# Fitting a minibinder to a periplasmic heavy metal sensor

Lysine and arginine make awkward binding partners: their tips are charged, but their stems are greasy. This site on a Leptospira periplasmic heavy metal sensor mixes them with exposed aromatic and aliphatic side chains, so a binder has to cover nonpolar surface without stranding charges.

The target sequence: MFRKVAKMTAILAVISSAIVFAQGCGHHKWLSPEKRAEMVVQKLKSELELNESQAATLEKIKGEVLAKRKELNLPEGHFLPKEAVDEIRGEKLNVDKWNKYGQEREKKKGELRTFILKKAVEFHAILTPAQRNKLADLITKFQDKFRKEKEEG

The starting binder, with 64 residues and three helices: SDEEDQRIFIRQAAEMMKEFLEENGEGDEETNEVLDKLAEEFEDEEDGGAASLFAAYAQIEAAL

The predicted pose of the binder on its target:
């Protein structure tokens, strides 16, 4: 049973996935955080049949999340900062400095995740009971497909 | 195109979910294979695939 996957929510997963992006080095075309956020918003609007006020609120939340990401200056993927790359050119690596790079990155990711969660709570609050049920049904549909695929594998 | 963007979106979602699970100490090869297979299925579906992908995204990165 995929307990961690089963506990995930649509809103946080959809919004936060716009942020955790681009692993590895290929030159494959991945979508930008902005494009992914746009696609998420369009899907939420259509699947939940949001009214104009709800849609406007979701667009505002999208803008706030993207702005927060820029404020935190998180690099895409797992790329090392320039300072870390420059240190590799030297004769010695400092373990404490390298640990600090990782800790700072994880702290920023946590701040962004917390911010997205707050926005997800705000979005949930403006939905009708029917829209909330629809969202839960979409999550359940995915969990059922995931579980079924795992059992048949 | 919208279809190409949809396919890329689905593939990225699967990769991001694998990363998320690994960062939380719950990644494993079996789960990664399931995510890849679901992504392939969703890429080939029309409107139904888009809804399923949205549900997939819904599960991927969040706790309530």
């Amino acid at each position: 049973m995929f307990r961690k996957v089963a506990k995930m929510t649509a809103i946080l997963a959809v919004i936060s996935s716009a942020i955790v992006f681009a692993q590895g080095c290929g030159h494959h075309k991945w979508l930008s955080p902005e494009k992914r956020a746009e696609m998420v918003v369009q899907k939420l609007k259509s699947e939940l049949e949001l009214n104009e006020s709800q849609a406007a609120t979701l667009e505002k939340i999208k803008g706030e999340v993207l702005a927060k990401r820029k404020e935190l200056n998180l690099p895409e993927g797992h790329f090392l900062p320039k300072e870390a790359v420059d240190e590799i050119r030297g004769e010695k690596l400092n373990v404490d400095k390298w640990n600090k790079y990782g800790q700072e990155r994880e702290k920023k990711k946590g701040e962004l995740r917390t911010f997205i969660l707050k926005k997800a709570v705000e979005f949930h609050a403006i939905l009708t009971p029917a829209q909330r049920n629809k969202l839960a049904d979409l999550i359940t549909k995915f969990q059922d497909k995931f579980r079924k695929e795992k059992e048949e594998g | 195109s919208d279809e190409e963007d949809q396919r890329i979106f689905i593939r990225q979602a699967a990769e991001m979910m694998k990363e998320f699970l690994e960062e939380n100490g719950e990644g494993d090869e079996e789960t990664n294979e399931v995510l890849d297979k679901l992504a392939e299925e969703f890429e080939d579906e029309e409107d139904g695939g888009a809804a399923s992908l949205f549900a997939a995204y819904a599960q991927i990165e969040a706790a309530l």

Every structure and binding outcome here is computed, not measured. Substitutions are always in the binder, and each mutant is built on and compared with the baseline, the best design so far.

## Across the three helices

What happens with I8L, E26W, T31M and A56K? The mutant is far less likely to bind, by the model, and has no reliable pose. In the baseline, binder Ile8 rests on target Trp30 and Leu31, Thr31 hydrogen-bonds to target Lys150, and Ala56 touches target Phe142. Methionine cannot replace that hydroxyl, and lysine brings charge to a nonpolar contact, so either could contribute.

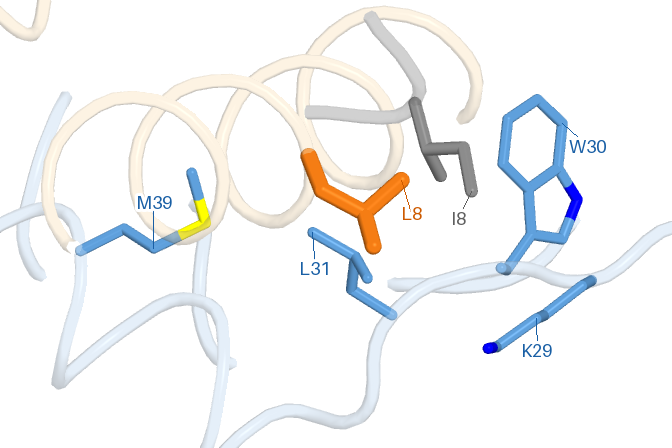
I8L overlaid on the earlier pose near target Trp30 and Leu31, with the old side chain gray, the new one orange and target residues blue. Throughout, dashed lines are the polar contacts of just the one model drawn; some don't hold up in repeat predictions, and the text doesn't count them.

How do L35I and Q59L fare together? The calculation has essentially no preference, so the baseline stays. The pose shifts: binder Ile35 only grazes target Phe146, where leucine packed, and Leu59 finds no steady partner. Binder Met16 and Leu38 also lose contacts, at no evident cost.

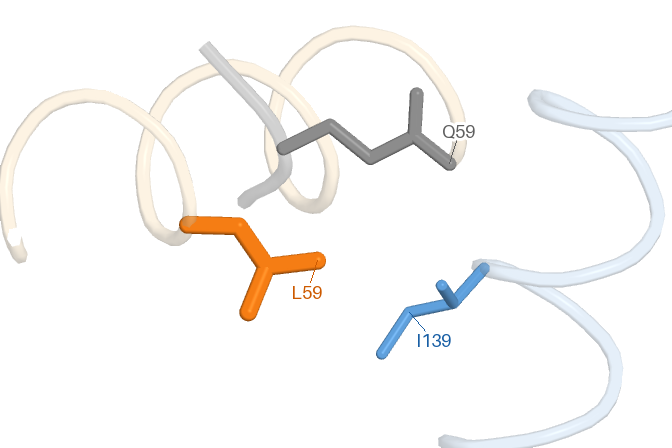
Q59L near target Ile139, with the old binder overlaid on the new pose.

What about L38H, F54L, A56Q and L64M? The calculation strongly disfavors them and cannot place the binder with confidence. Binder Leu38 lay against target Phe142, Phe146 and Glu149. Histidine there and glutamine at 56 both put polar groups beside aromatic rings, a plausible but unisolated cause.

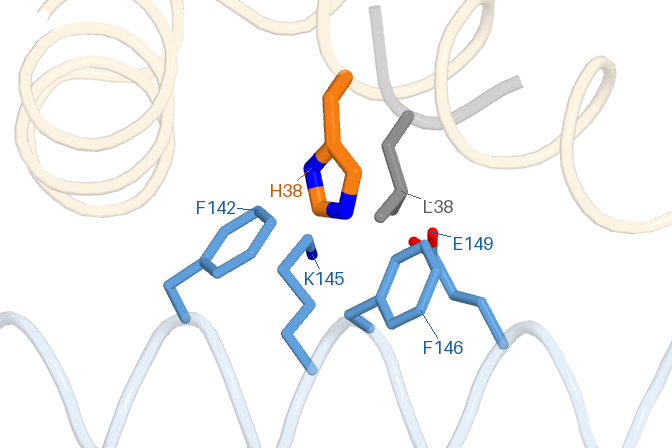
L38H with target Phe142, Lys145, Phe146 and Glu149.

Does helix 1 accept F9Y and F20W? This pair is less likely to bind, by the model, and its pose is uncertain. Binder Phe9 nestles among target Leu31, Arg36, Met39 and Val40, where tyrosine's hydroxyl may lack a partner. Binder Phe20 hardly reaches the target, though a larger ring could disturb the binder itself.

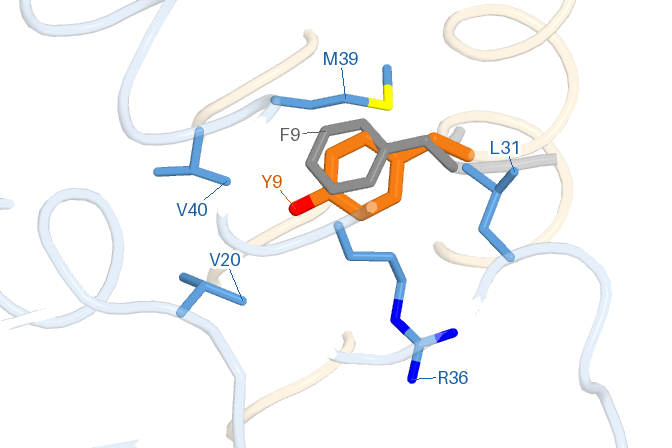
F9Y with target Leu31, Arg36, Met39 and Val40.

## Helix 3 and the target's aliphatic surface

What do A50L and A56I do? The calculation favors this mutant, which becomes the baseline. Binder Ala50 had no steady contact, whereas leucine reaches target Lys141 and Phe142. As the pose shifts, position 56 moves from target Phe142 to Val40 and Leu44, and binder Leu53 settles on target Leu138 and Ile139. The larger side chains probably cover more greasy surface, though their separate shares are unknown.

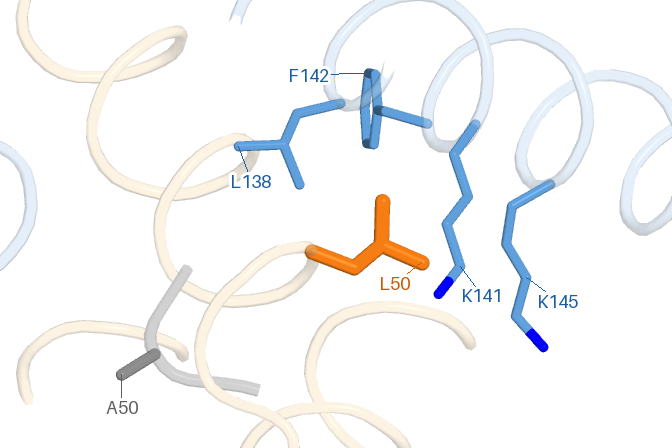
A50L with target Leu138, Lys141, Phe142 and Lys145, the old binder overlaid on the new pose.

## The Trp30 and Phe146 patches

Can the new baseline take D5E, F9I, E23W and L35V? Binding becomes much less likely, by the model, with no dependable pose. Tryptophan cannot keep binder Glu23's salt bridges to target Arg105 and Lys109. The smaller side chains at 9 and 35 may also leave gaps against target Met39 and Phe146, respectively.

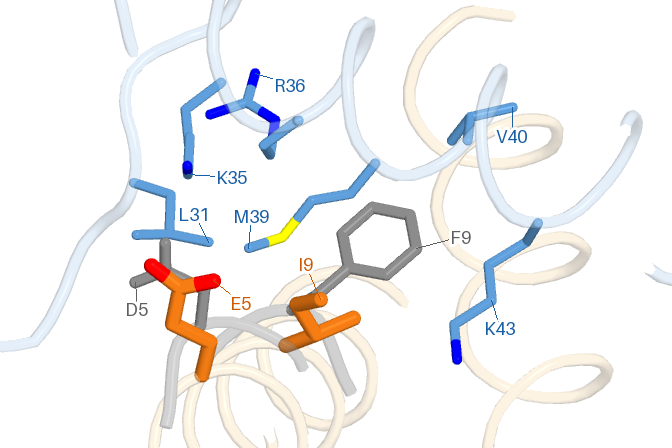
F9I and D5E with target Leu31, Lys35, Arg36, Met39, Val40 and Lys43.

What comes of E15Q with V34E? The pair is heavily disfavored by the calculation, and no convincing complex forms. Binder Glu15 lay on target Trp30, and glutamine keeps its shape. Binder Val34 touched target Phe146, Glu149 and Lys150, so a glutamate there might be repelled by Glu149.

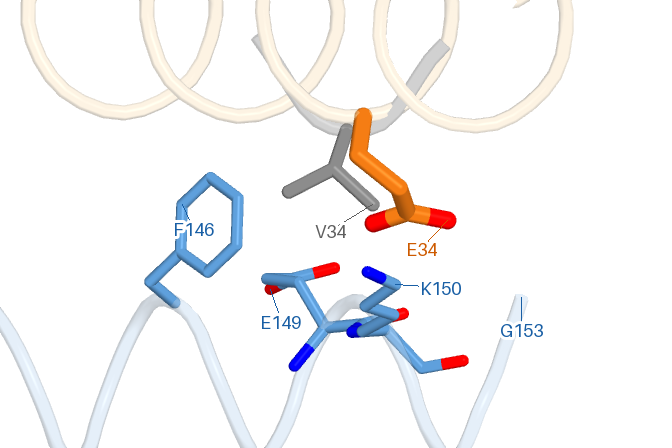
V34E overlaid on the earlier pose near target Phe146, Glu149 and Lys150.

And V34E alongside I8A, L50V and I60L? This mutant is also far less likely to bind, by the model, and lacks a trustworthy pose. Shortening binder Ile8 and Leu50 would reduce packing on target Trp30 and Phe142, respectively. Glu34 is a suspect again, but never appears alone.

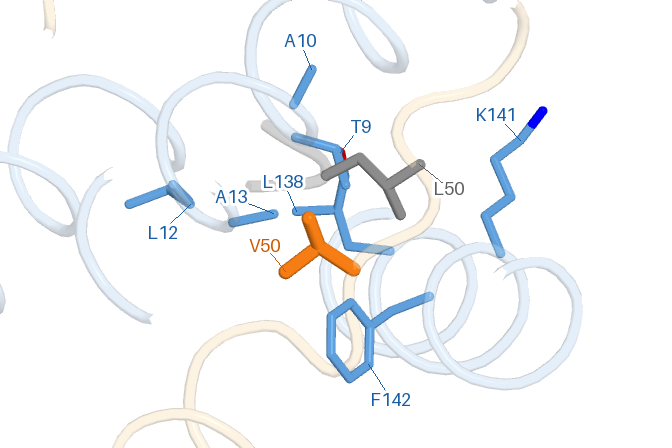
L50V with target residues including Leu138, Lys141 and Phe142.

Where do L35S, L38I, L50F and Q59N lead? The calculation disfavors the combination. Binder Ser35 scarcely reaches target Phe146, while Ile38 keeps that ring but loses target Lys145 and Glu149. Binder Phe50 has no steady partner, and Asn59 lacks glutamine's hydrogen bond to target Arg36. Thinner packing is a reasonable explanation.

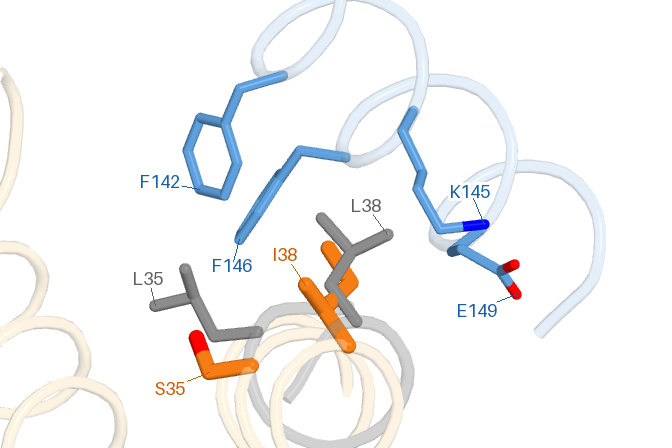
L38I and L35S with target Phe142, Lys145, Phe146 and Glu149.

## Backbone hydrogen bonds and the Met39 patch

How does the binder respond to Q12T and L64H? By the model it is much less likely to bind, and its placement is unresolved. Binder Gln12 hydrogen-bonded to the backbone of target Leu31, which threonine may be too short to reach. Histidine also makes binder position 64, previously against target Ala37, more polar.

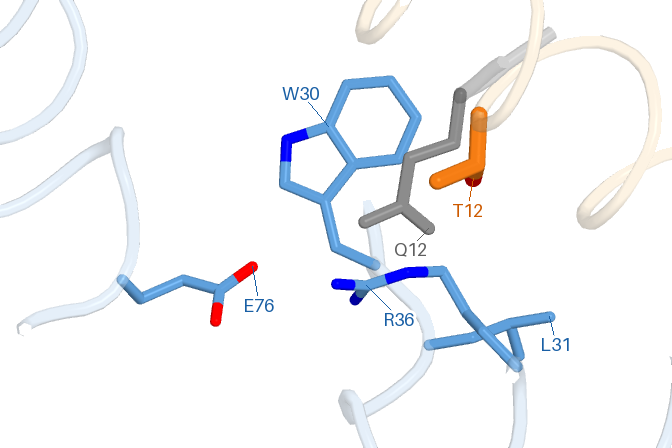
Q12T overlaid on the earlier pose near target Trp30, Leu31 and Arg36.

What is the effect of D5N, F9A, R11H and E26D? They are sharply disfavored by the calculation, which finds no secure pose. Asparagine removes the charge that paired binder Asp5 with target Lys35, and alanine removes the Phe9 ring. Binder positions 11 and 26 had little or no contact, so the first two changes are likelier causes.

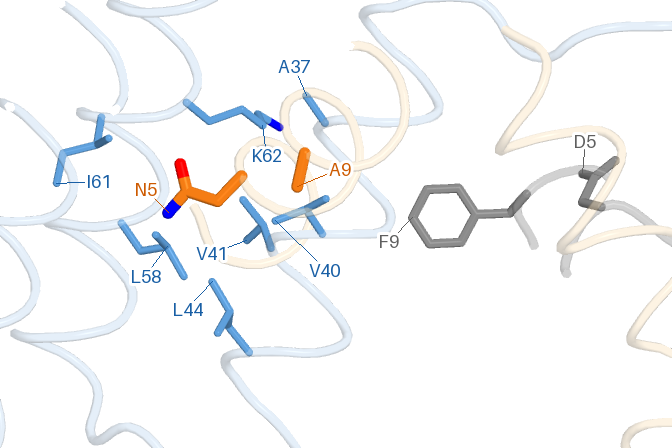
F9A and D5N overlaid on the earlier pose, with target residues including Ala37, Val40 and Leu44.

What follows from F9P, E26I, L35E and E41S? Predicted chances of binding fall steeply, and the pose is unreliable. Proline removes the ring and may distort helix 1. Binder Glu35 would put charge against target Phe146, while Ser41 gives up a salt bridge to target Lys145, although it also removes a like charge near target Glu149.

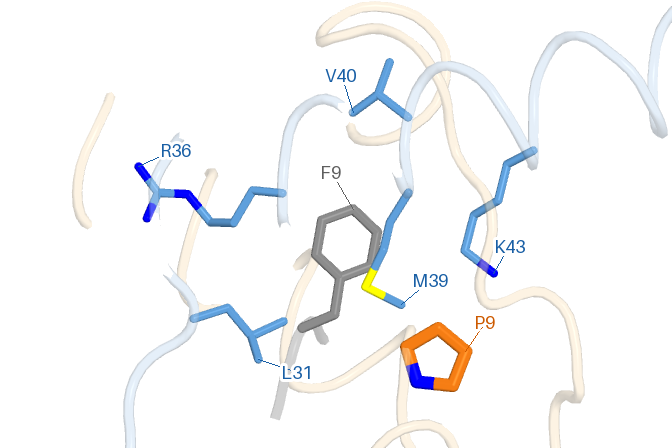
F9P overlaid on the earlier pose near target Leu31, Arg36, Met39, Val40 and Lys43.

## Around Lys43, Arg36 and Arg113

What about Q6E, V34T, L53I and Q59N? This mutant is far more likely to bind, by the model, and becomes the baseline. Binder Glu6 turns a hydrogen bond with target Lys43 into a salt bridge and packs on target Met39. Binder Asn59 keeps the hydrogen bond to target Arg36 and adds contact with Val40, while binder Ser52 gains a hydrogen bond to target Glu47. Binder Thr34 and Ile53 retain their predecessors' partners.

The charge pairing is an appealing explanation, but no substitution is isolated. Asn59 made no steady contact in the earlier mutant containing it, so its role seems to depend on context.

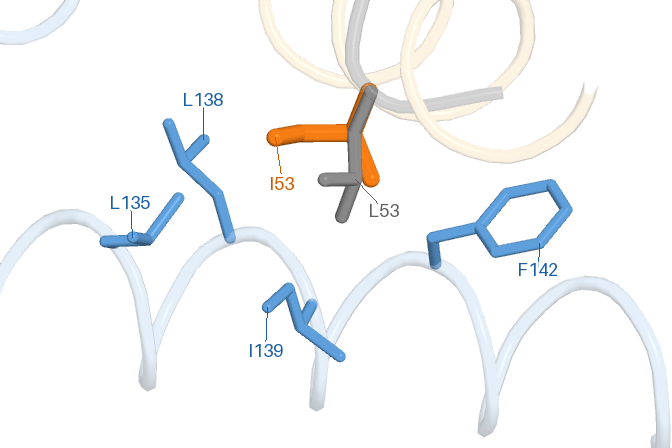
L53I with target Leu135, Leu138, Ile139 and Phe142.

How do T31S and E61L compare? The calculation disfavors them. Binder Ser31 keeps the hydrogen bond to target Lys150, but Leu61 loses glutamate's salt bridge and backbone hydrogen bond to target Arg113. Binder Glu23 also parts from target Arg105, and new contacts from binder Asp28 and Tyr57 apparently do not compensate.

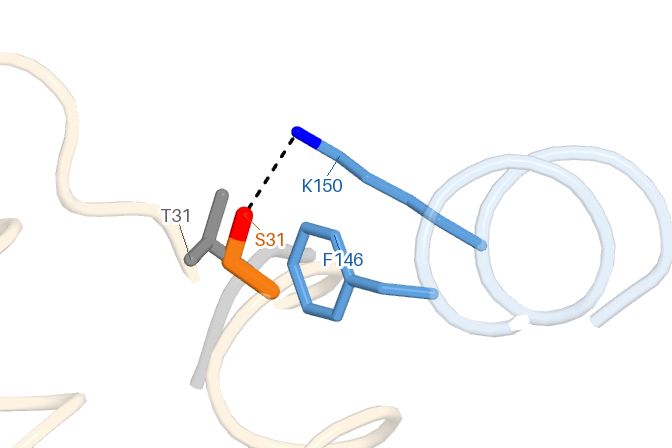
T31S with target Phe146 and Lys150.

What happens with M16K, N59S, E61W and A63S? The result is less likely to bind, by the model. Binder Trp61 keeps the backbone hydrogen bond to target Arg113 and reaches Leu117, but the salt bridge is gone again, suggesting that the acid matters. Binder Ser59 also loses packing on target Arg36 and Val40, and Lys16 brings positive charge beside that arginine.

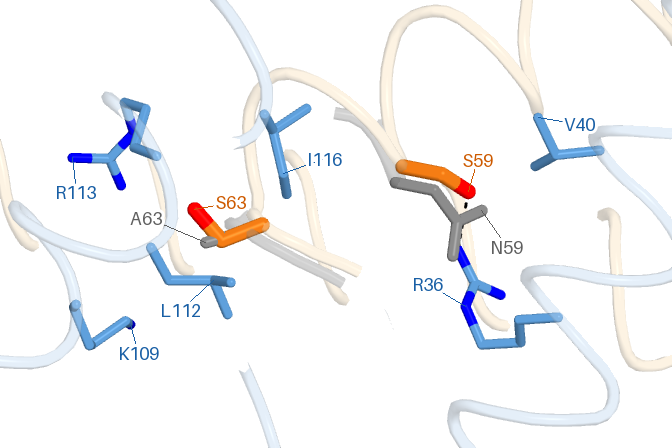
A63S and N59S with target Arg36, Val40, Leu112 and Arg113.

## The Phe142 and Trp30 rings

Does the interface accommodate E6L, D28Y, I53F and F54L? The calculation weighs heavily against this mutant and yields no credible pose. Leucine cannot keep binder Glu6's salt bridge to target Lys43. Binder Ile53 and Phe54 both packed on target Phe142, and moving the ring from 54 to 53 may spoil that fit.

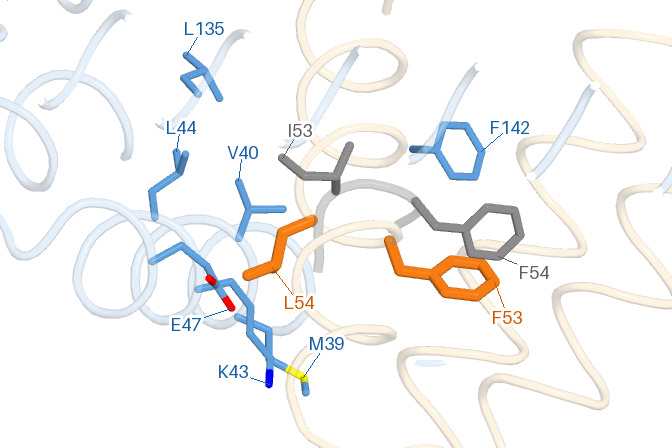
I53F and F54L overlaid on the earlier pose, with target residues including Leu44, Leu135 and Phe142.

What if I53F comes with T34I, K37Q and N59L? Binding is much less likely, by the model. Binder Ile34 and Phe53 keep the same partners, so their contacts explain little. The clearer losses are polar: binder position 37's salt bridge to target Glu149, and the hydrogen bonds from binder positions 59 and 31 to target Arg36 and Lys150, respectively.

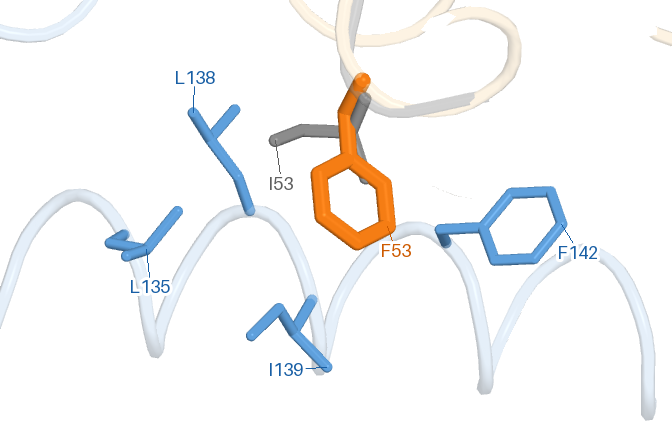
I53F with target Leu135, Leu138, Ile139 and Phe142.

How does helix 1 handle E4V, I8Y, Q12R and F20Q? They are strongly disfavored by the calculation, which leaves the pose in doubt. Binder Ile8 and Gln12 both lay against target Trp30. Tyrosine may crowd that loop, while arginine could disrupt the hydrogen bond to target Leu31 and repel target Arg36.

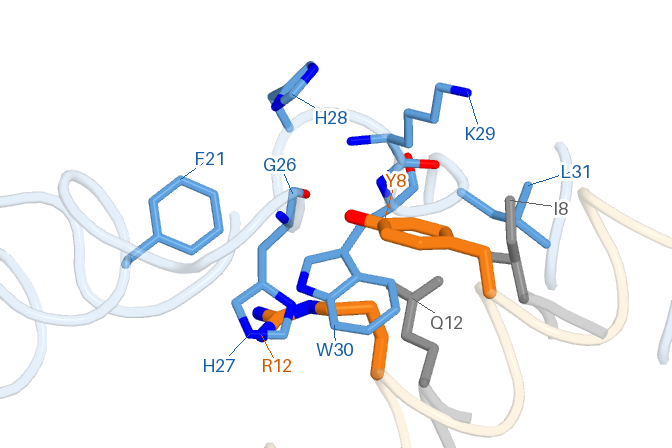
Q12R and I8Y overlaid on the earlier pose near target Lys29, Trp30 and Leu31.

## What this target wants

The best design overall carries A50L and A56I, followed by Q6E, V34T, L53I and Q59N. It is far more likely to bind than the start, by the model, and its predicted interface is confident.

Its sequence: SDEEDERIFIRQAAEMMKEFLEENGEGDEETNETLDKLAEEFEDEEDGGLASIFAIYANIEAAL

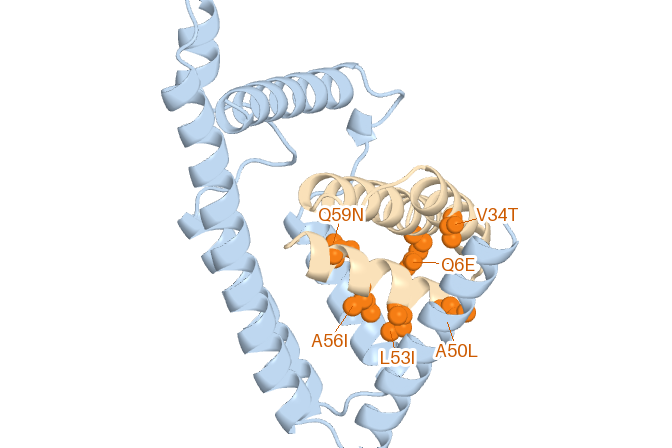
The final complex, with the target pale blue, the binder pale orange and side chains that differ from the start shown as orange spheres.

Because substitutions came in groups, the preferences at individual positions are inferences. The predictions favor a nonpolar center: binder Leu50, Ile53 and Phe54 around target Phe142, Ile56 against target Val40 and Leu44, and Leu35 and Leu38 on target Phe146. On helix 1, they favor Ile8 against target Trp30, Phe9 against target Met39 and Val40, and Gln12 reaching the target Leu31 backbone.

Around that center, they favor complementary charges: acids at binder positions 5, 6, 23 and 61 facing the target's lysines and arginines, and Lys37 facing target Glu149. Small polar side chains suit the rim, with binder Asn59 at target Arg36, and Thr31 and Thr34 by target Lys150.

The calculation disfavors mutants that replace binder Phe9, put charged or polar groups at 35, 38 or 56, place glutamate at 34, or trade salt bridges for greasy bulk. Added nonpolar size is favored in the mutant with leucine at 50 and isoleucine at 56, but not in those with phenylalanine at 50 or 53.